# Substitutions in a minibinder against an archaeal MCM protein

The target was the minichromosome maintenance protein MCM from Methanomicrobia, possibly a single domain of it.

Target sequence: MAYATAAETILNAVLTRGYQVHPEALKILEARGEATALAILDSFTERFPDAVVIEADHLNELLAHGADRQMPETPESGSRIRGRITQIYDGSGLIQRCPKCNRWIIDNFCMVHSDVEGVWDLRIKARLETAKERCTLIFKREATEKCAKLTLAEAKLLGEAATLARIRTALYGKQVEVLGVLLNGGNFLVKDIRER

Starting binder sequence: MKKKKKKRSEEELEKELKRMYKRFSEQIKKGDPQAVKDIFDQFKAGLIKIRQAPPEERERYKERLYKFLEKMGFKGYEEFKKQ

In silico complex, binder last:
Amino acid sequence: MAYATAAETILNAVLTRGYQVHPEALKILEARGEATALAILDSFTERFPDAVVIEADHLNELLAHGADRQMPETPESGSRIRGRITQIYDGSGLIQRCPKCNRWIIDNFCMVHSDVEGVWDLRIKARLETAKERCTLIFKREATEKCAKLTLAEAKLLGEAATLARIRTALYGKQVEVLGVLLNGGNFLVKDIRER
Amino acid sequence: MKKKKKKRSEEELEKELKRMYKRFSEQIKKGDPQAVKDIFDQFKAGLIKIRQAPPEERERYKERLYKFLEKMGFKGYEEFKKQ
């Protein structure tokens, strides 16, 4: 089997699909690695079918819609921050996700992939205000279940509104200490949380 | 059949998409930028999907975008289309 670099594979995939690519956009694709870049190109073709040139703005838009698929797993130790939960953002609680891009969706419809068989999930997106600034907390399913004391199965029985109400009761207005990992863009991936 | 009918339909679609963009982006900009970032990105993706859709799918894709916006609490200031 002939051996090609990841960069050569990515550029060939761009050209084989009939696109030109701006140098800045190519750097973005290469920075993601071969497998991720190929998935981005498939999404690009679906979302921008009339485009001839792939530009950085196209890719930034695509990455914004699927950025949480690339969240790193929490390390064994991480940062610790303290503050008050001042908001529970929309997209918290019981949600559906697109199985192809993990995007938050409603009623089995992905804005990128159209009709899909959505997968149920739990998450929380919340604002934490500290002494100096604010940050966005992201709770994946396990952290959500732990802090809301509610499994995904139980949430499905309660429904979206009641699940969100349970989450607000557990978190809204609380002074907390949060253990987790600061991600790119300022989001904080929660590993553990406790009320102070 | 005249091509005028097809051109008029596309012009009407573009006017509708521009009006939706302006109306909802103004509502979204009034919110906390962090709270609305994902919502705005989904909204833009929906508009792109409608523009690119075959004509027979456009009404359905518009309904899906309105359903998303309504679930997020964003409503048009004008009466929604007749039910």

All structures and binding effects here were computed, and none has been tested by experiment.

## Q52L + F68Q

Once Q52L + F68Q was in the sequence, predicted affinity was lower, and the starting design remained the current lead. In that design, binder Phe68 on helix 3 rested against target Ile106 and Met111, while Gln52 on helix 2 had no stable partner. The variant could not be placed reliably on the target. Putting a polar amide against a hydrophobic patch was a plausible cause, although the two substitutions were not separated.

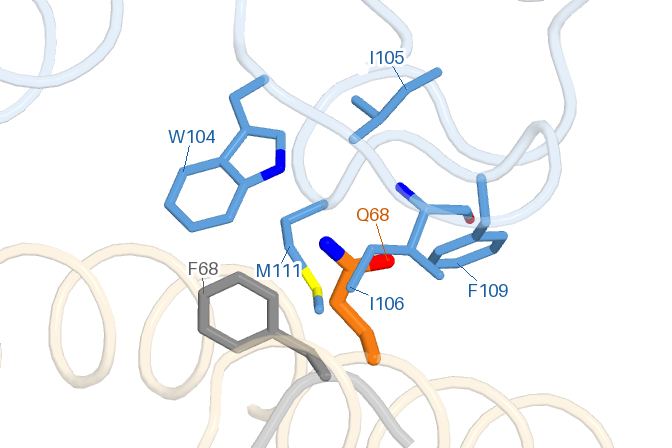
F68Q laid onto the earlier pose, with the old side chain in gray, the new one in orange and target residues, including Ile106 and Met111, in blue. The close-ups each come from a single predicted structure, whose polar contacts are dashed; only those that persist from model to model count as bonds in the text.

## Q34S + K71F

According to the model, Q34S + K71F likely diminished binding, and the pair was dropped. On helix 2, Ser34 kept the hydrogen bond that Gln34 had made to target Thr136. On helix 3, Lys71 had touched target Ile106 and formed a salt bridge with Glu160; Phe71 lay against Trp104 and Ile106 but could not pair with the acid. The binder also moved, and its Phe68 lost contact with Ile106. The new aromatic contact may not have repaid these losses.

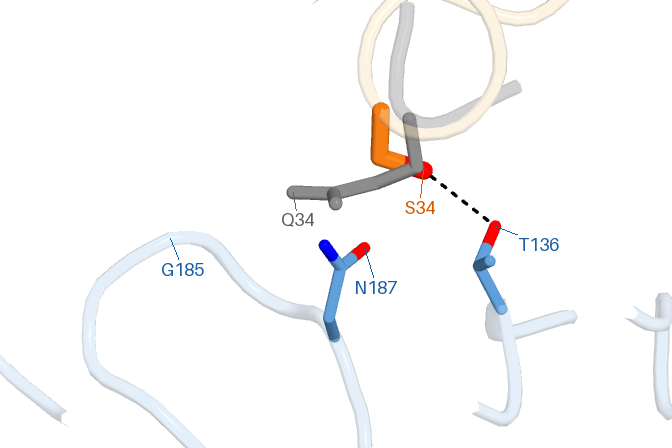
Q34S near target Thr136, Gly185 and Asn187, with the old binder laid onto the new pose.

## D38L + F68V

With D38L + F68V, the modelled association seemed to deteriorate sharply, and neither substitution was kept. Binder Asp38 on helix 2 had formed salt bridges with target Arg123 and Lys125, which leucine cannot do. Valine at 68 remained hydrophobic but offered much less reach toward target Ile106 and Met111. No dependable bound structure emerged, and either change could have been responsible.

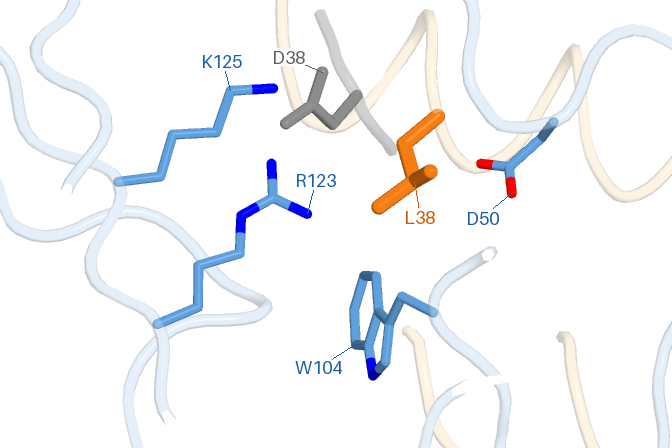
D38L with target Trp104, Arg123 and Lys125.

## A45G + F68W

In the A45G + F68W variant, the predicted interaction was greatly weakened, so the current lead stood. Binder Ala45 on helix 2 had only grazed target Met111, and the variant's binding geometry was uncertain. Glycine tends to destabilize helices, and tryptophan may have been too bulky for the place Phe68 occupied beside target Ile106 and Met111. The pairing left both explanations open.

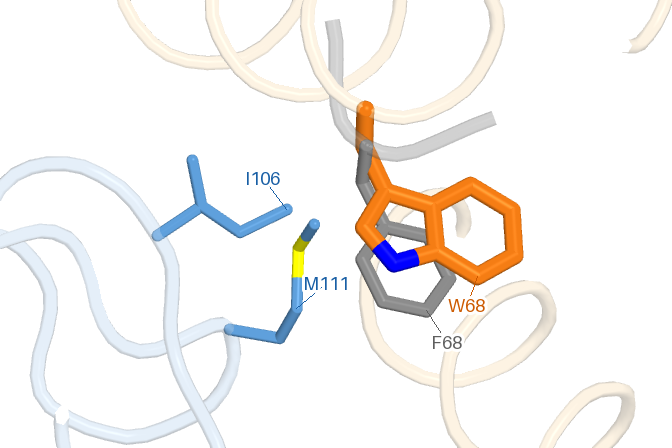
F68W laid onto the earlier pose beside target Ile106 and Met111.

## K44E + K71S

Once K44E + K71S was introduced, computed affinity was much lower, and the variant was set aside. The model gave no trustworthy arrangement of the complex. Binder Lys44 on helix 2 had lacked a lasting target contact, which made Lys71 the more obvious suspect: serine has neither the charge to pair with target Glu160 nor the long chain to cover Ile106. The charge reversal at 44 could still have contributed.

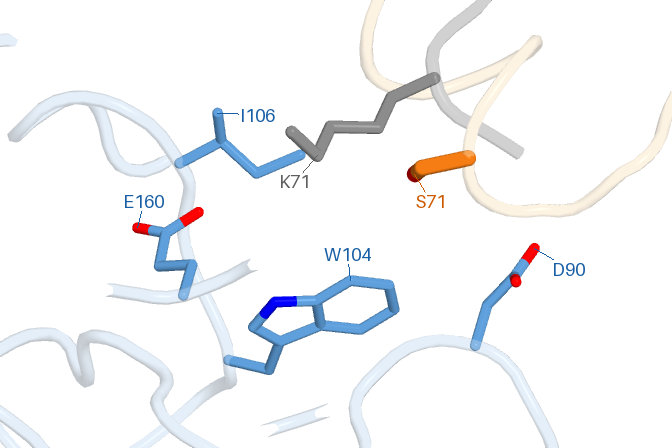
K71S with target Trp104, Ile106 and Glu160.

## I48V

By the model's estimate, I48V likely had little effect on binding, and it was not adopted. Neither isoleucine nor valine at this helix 2 position engaged the target consistently. The pose nevertheless shifted, breaking the links from binder Gln34 to target Thr136, from Asp38 to Arg123 and from Arg64 to the Ile106 backbone. The contacts did not explain why these losses cost so little.

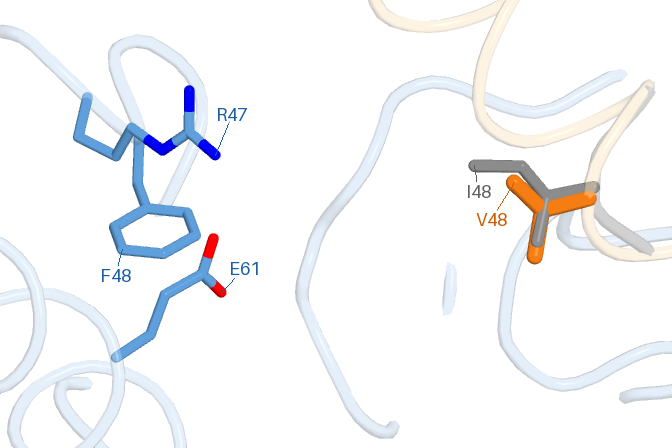
I48V shown with target Arg47, Phe48 and Glu61.

## R60N + Y61W

With R60N + Y61W, the predicted association seemed to deteriorate severely, and the current lead was retained. These neighbours on binder helix 3 had both engaged a target loop: Arg60 formed a salt bridge with Asp115, while Tyr61 leaned on Phe109 and hydrogen-bonded to Ser114. Asparagine removed the charge, and tryptophan replaced the phenol with a larger ring system. With no credible pose for the variant, the loss could not be assigned to either.

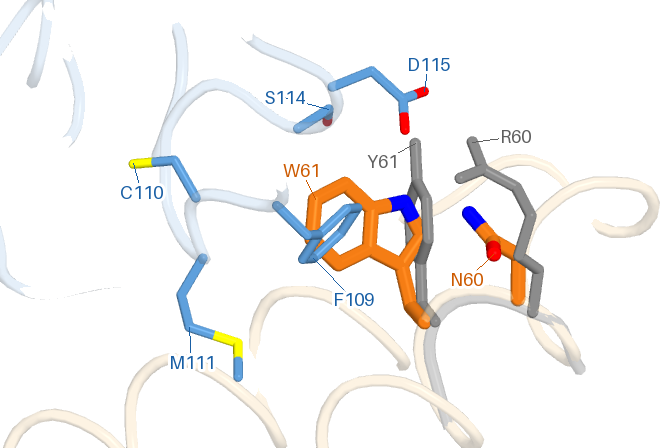
R60N + Y61W laid onto the earlier pose near target Phe109, Ser114 and Asp115.

## R60V + M72F

In the R60V + M72F variant, the modelled interaction was heavily weakened, and both substitutions were discarded. Valine at 60 could not keep the salt bridge to target Asp115. Binder Met72 on helix 3 had lain against target Trp104, but the complex was too uncertain to show whether phenylalanine did likewise. Both variants lacking Arg60 had fared badly, suggesting that its charge mattered, though each carried a second change.

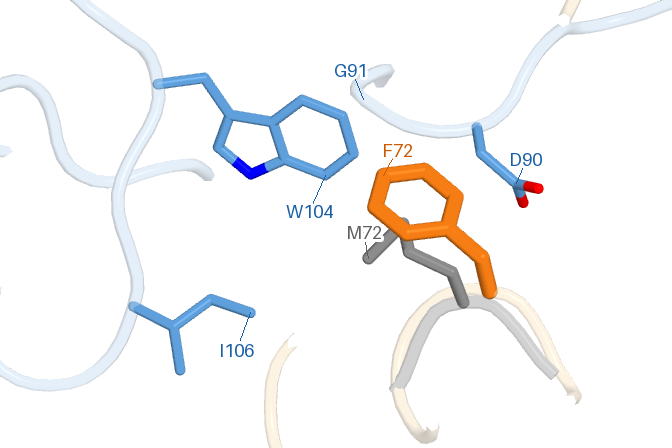
M72F laid onto the earlier pose near target Asp90, Trp104 and Ile106.

## A45N

Once A45N was in place, expected affinity was about the same, and the current lead kept its alanine. Where Ala45 had just brushed target Met111, Asn45 reached both Met111 and Val112. The binder repositioned: its Gln34 switched from target Thr136 to Asn187, and its Lys67 gained contact with Ile106. Meanwhile, binder Asp38 lost target Arg123, and Tyr61 lost its hydrogen bond to Ser114. Gains and losses may have roughly cancelled.

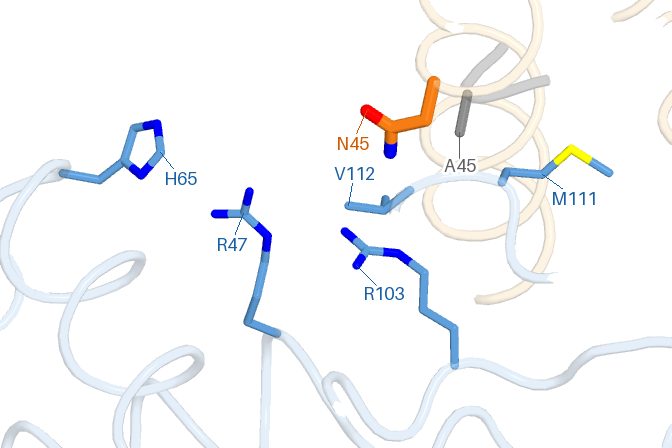
A45N with target Arg103, Met111 and Val112.

## Q34M + Q42F

The model indicated that Q34M + Q42F likely diminished binding by a wide margin, and the pair was not carried forward. On binder helix 2, Gln34 had hydrogen-bonded to target Thr136, and Gln42 to the backbone of Trp104. Neither hydrophobic replacement could readily reproduce those bonds, and the variant had no well-defined bound position. Because the Thr136 bond had already been lost twice at little cost, position 42 seemed the likelier cause.

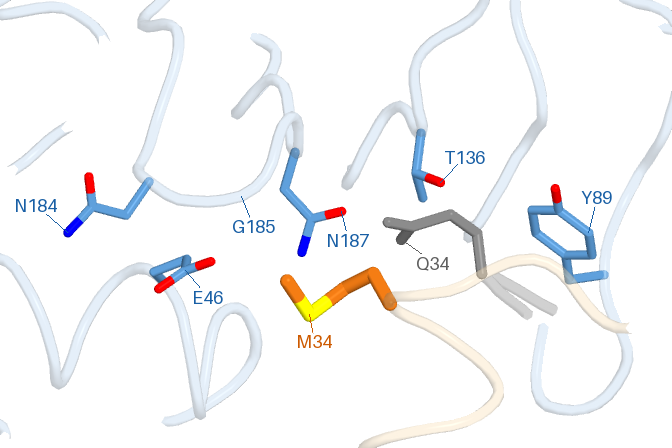
Q34M near target Tyr89, Thr136 and Asn187.

## Q42L

With Q42L, the computed association seemed to deteriorate, so glutamine stayed. Binder Leu42 made nonpolar contact with target Trp104 in place of the hydrogen bond to its backbone, and the pose changed. This single substitution suggested that position 42 was better served by a polar side chain, even beside an aromatic residue, since a backbone group still needs a hydrogen-bonding partner when the binder covers it.

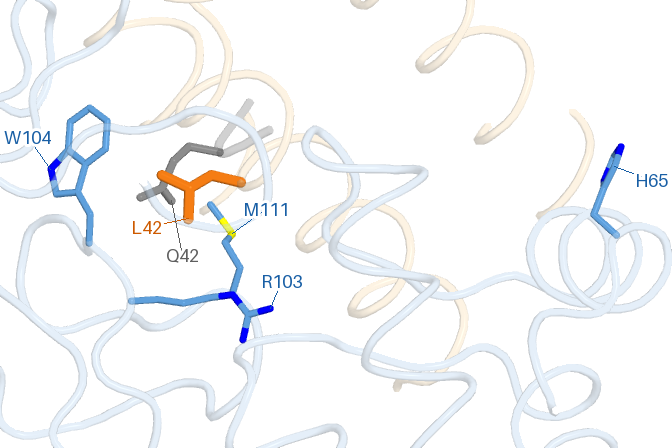
Q42L with target Arg103, Trp104 and Met111.

## D38E

In the D38E variant, the predicted interaction was greatly strengthened, and this design became the current lead. Binder Glu38 kept the salt bridges that Asp38 had made with target Arg123 and Lys125, and it also lay against Trp104. The extra methylene probably let the carboxylate reach the basic pair more comfortably while supplying nonpolar surface for the indole ring. As the only change, it could take the credit.

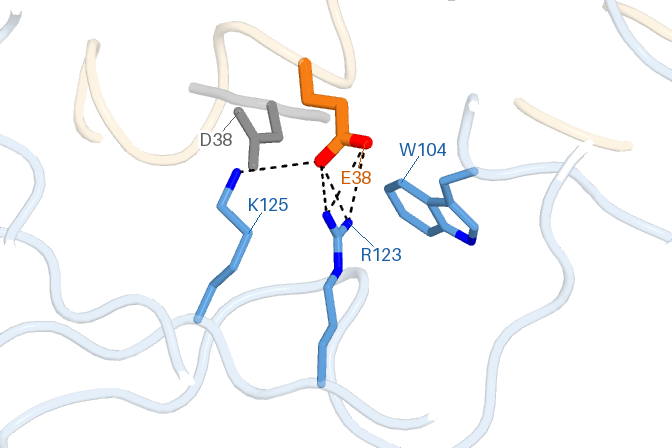
D38E with target Trp104, Arg123 and Lys125.

## Q42N + K49L

Once Q42N + K49L was added, predicted affinity was higher, and both joined Glu38 in the current lead. Binder Asn42 hydrogen-bonded to target Arg103 instead of the Trp104 backbone. Farther along helix 2, Lys49 had touched target Met111 and Val112 and hydrogen-bonded to Ser114 and the Val112 backbone; Leu49 instead nestled against Phe109, Met111 and Ser114.

Binder Ala45 also settled against Met111, while Tyr61 gave up its hydrogen bond to Ser114. Leucine plausibly suited this largely hydrophobic loop, and asparagine kept position 42 polar, but their separate contributions were unknown.

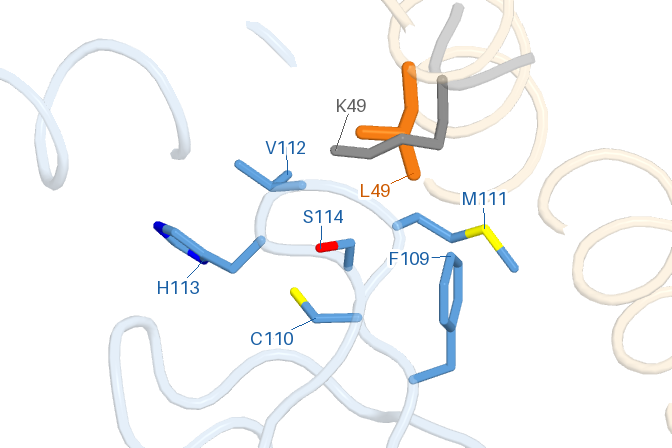
K49L with target Phe109, Met111, Val112 and Ser114.

## L49Y + R64Q

According to the model, L49Y + R64Q likely diminished binding substantially, and the current lead was unchanged. Binder Arg64 on helix 3 had hydrogen-bonded to the backbone of target Ile106 and Asp107 while lying along Phe109. The shorter, neutral glutamine may have been unable to do both jobs, and tyrosine may have crowded the space Leu49 filled beside Phe109 and Met111. The bound structure was too doubtful to distinguish these possibilities.

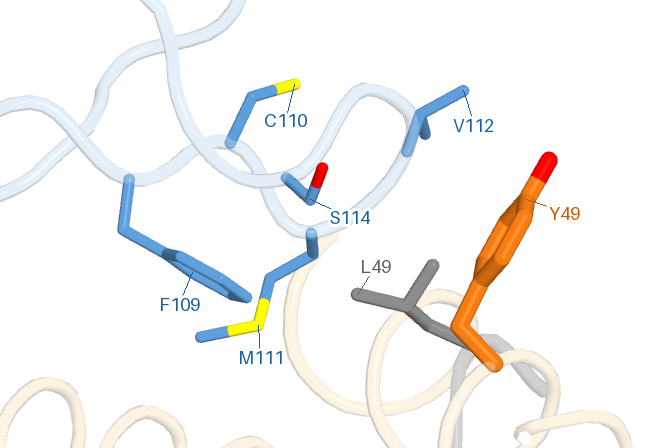
L49Y with target Phe109, Met111 and Ser114.

## M72Y

With M72Y, the modelled association seemed to hold, but the substitution was not adopted. Binder Tyr72 extended the contact from target Trp104 alone to Asp90 and Ile106 as well, and Phe68 also reached Trp104. The broader contact brought no clear benefit, for reasons the structure did not reveal. It did show that an aromatic ring could fit at 72, pointing tentatively to R60V in the earlier R60V + M72F result.

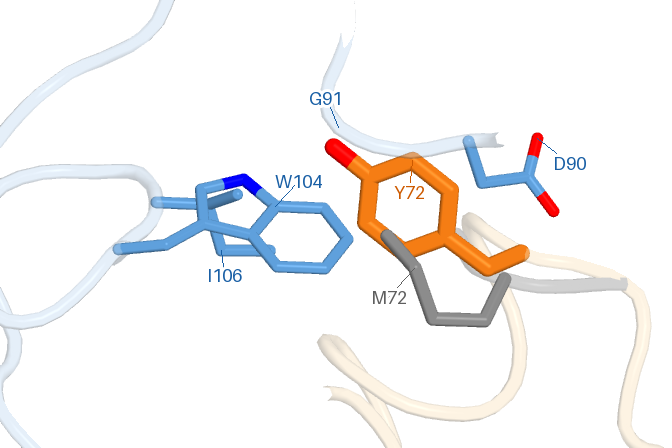
M72Y with target Asp90, Trp104 and Ile106.

## D32Q

In the D32Q variant, the computed interaction was weakened, and aspartate was kept. In the current lead, Asp32, in the binder loop before helix 2, hydrogen-bonded to target Tyr89 and formed a salt bridge with Arg127. Gln32 touched Tyr89 and Asp90 and bonded to the Asp90 backbone, while a shift in pose brought binder Gln34 against target Thr136. These neutral contacts apparently did not make up for the lost charge pair.

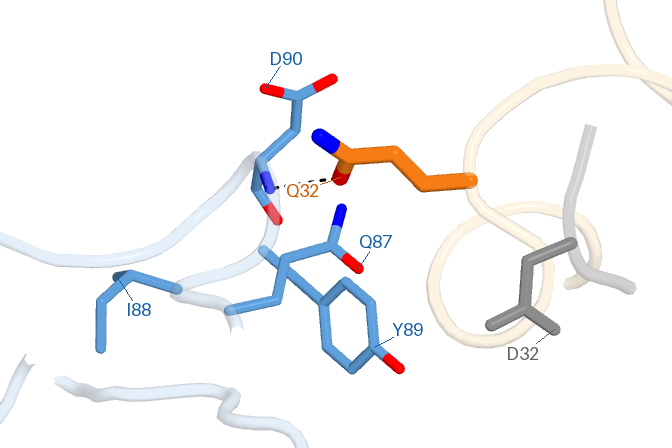
D32Q near target Tyr89 and Asp90, with the old binder laid onto the new pose.

## D32Y + N42Q

Once D32Y + N42Q was in the sequence, expected affinity was lower, and the variant was not retained. The pose shifted, and binder Tyr32 found no persistent partner, giving up target Tyr89 and Arg127. Gln42 kept the hydrogen bond to target Arg103 and regained the one to the Trp104 backbone. Together with D32Q, this made loss of the acid at 32 the likelier cause, although N42Q was not tested alone.

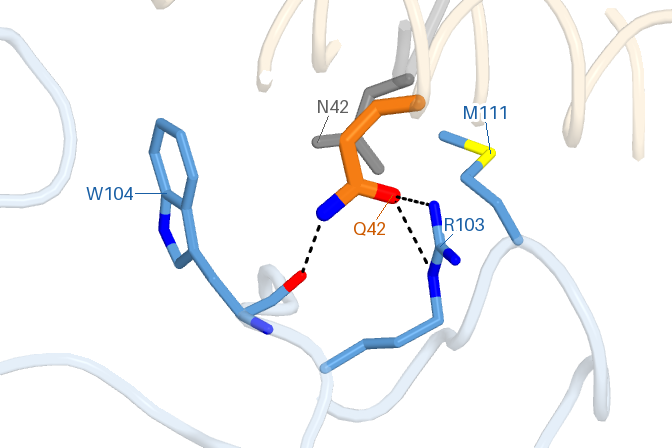
N42Q with target Arg103, Trp104 and Met111.

## What this target wants from a binder

The best design overall carried D38E + Q42N + K49L. It was predicted to bind far better than the starting design, with a confidently modelled interface.

Final binder sequence: MKKKKKKRSEEELEKELKRMYKRFSEQIKKGDPQAVKEIFDNFKAGLILIRQAPPEERERYKERLYKFLEKMGFKGYEEFKKQ

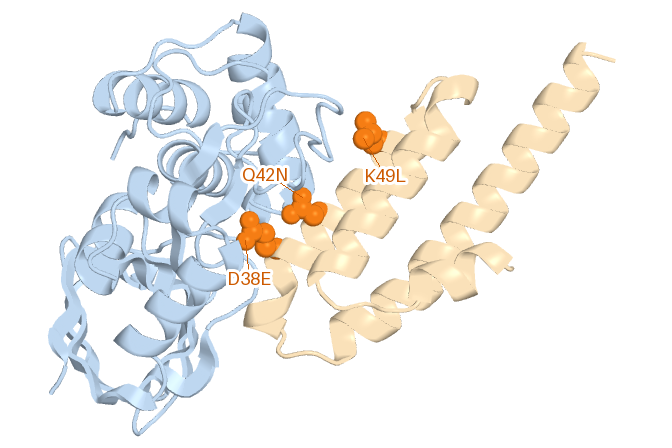
The whole final complex, with the target in pale blue, the binder in pale orange and the side chains that differ from the start as orange spheres.

The predictions favored a hydrophobic core flanked by complementary charges. Binder Ala35 met target Tyr89, Ile39 and Met72 covered Trp104, and Ala45, Leu49, Tyr61, Leu65 and Phe68 gathered around Ile106, Phe109 and Met111. Position 42 appeared to need a hydrogen-bonding amide.

The clearest preferences were for acids facing the target's basic strand residues: aspartate at binder position 32 for Arg127, and the longer glutamate at 38 for Arg123 and Lys125. On helix 3, the models favored keeping Arg60 for target Asp115, Arg64 for the Ile106 and Asp107 backbone, Lys67 for Asp107 and Lys71 for Glu160. Support for the basic residues at 60, 64 and 71, like that for Leu49, Tyr61 and Phe68, came from paired substitutions, and Lys67 was never varied.

The predictions argued against neutralizing these salt bridges, making position 42 hydrophobic, replacing Phe68 or, more tentatively, enlarging Leu49. Extra contact alone, as with Asn45 or Tyr72, did not raise predicted affinity. The largest modelled gain came from keeping an existing charge pairing while lengthening the side chain enough to touch a neighbouring aromatic ring.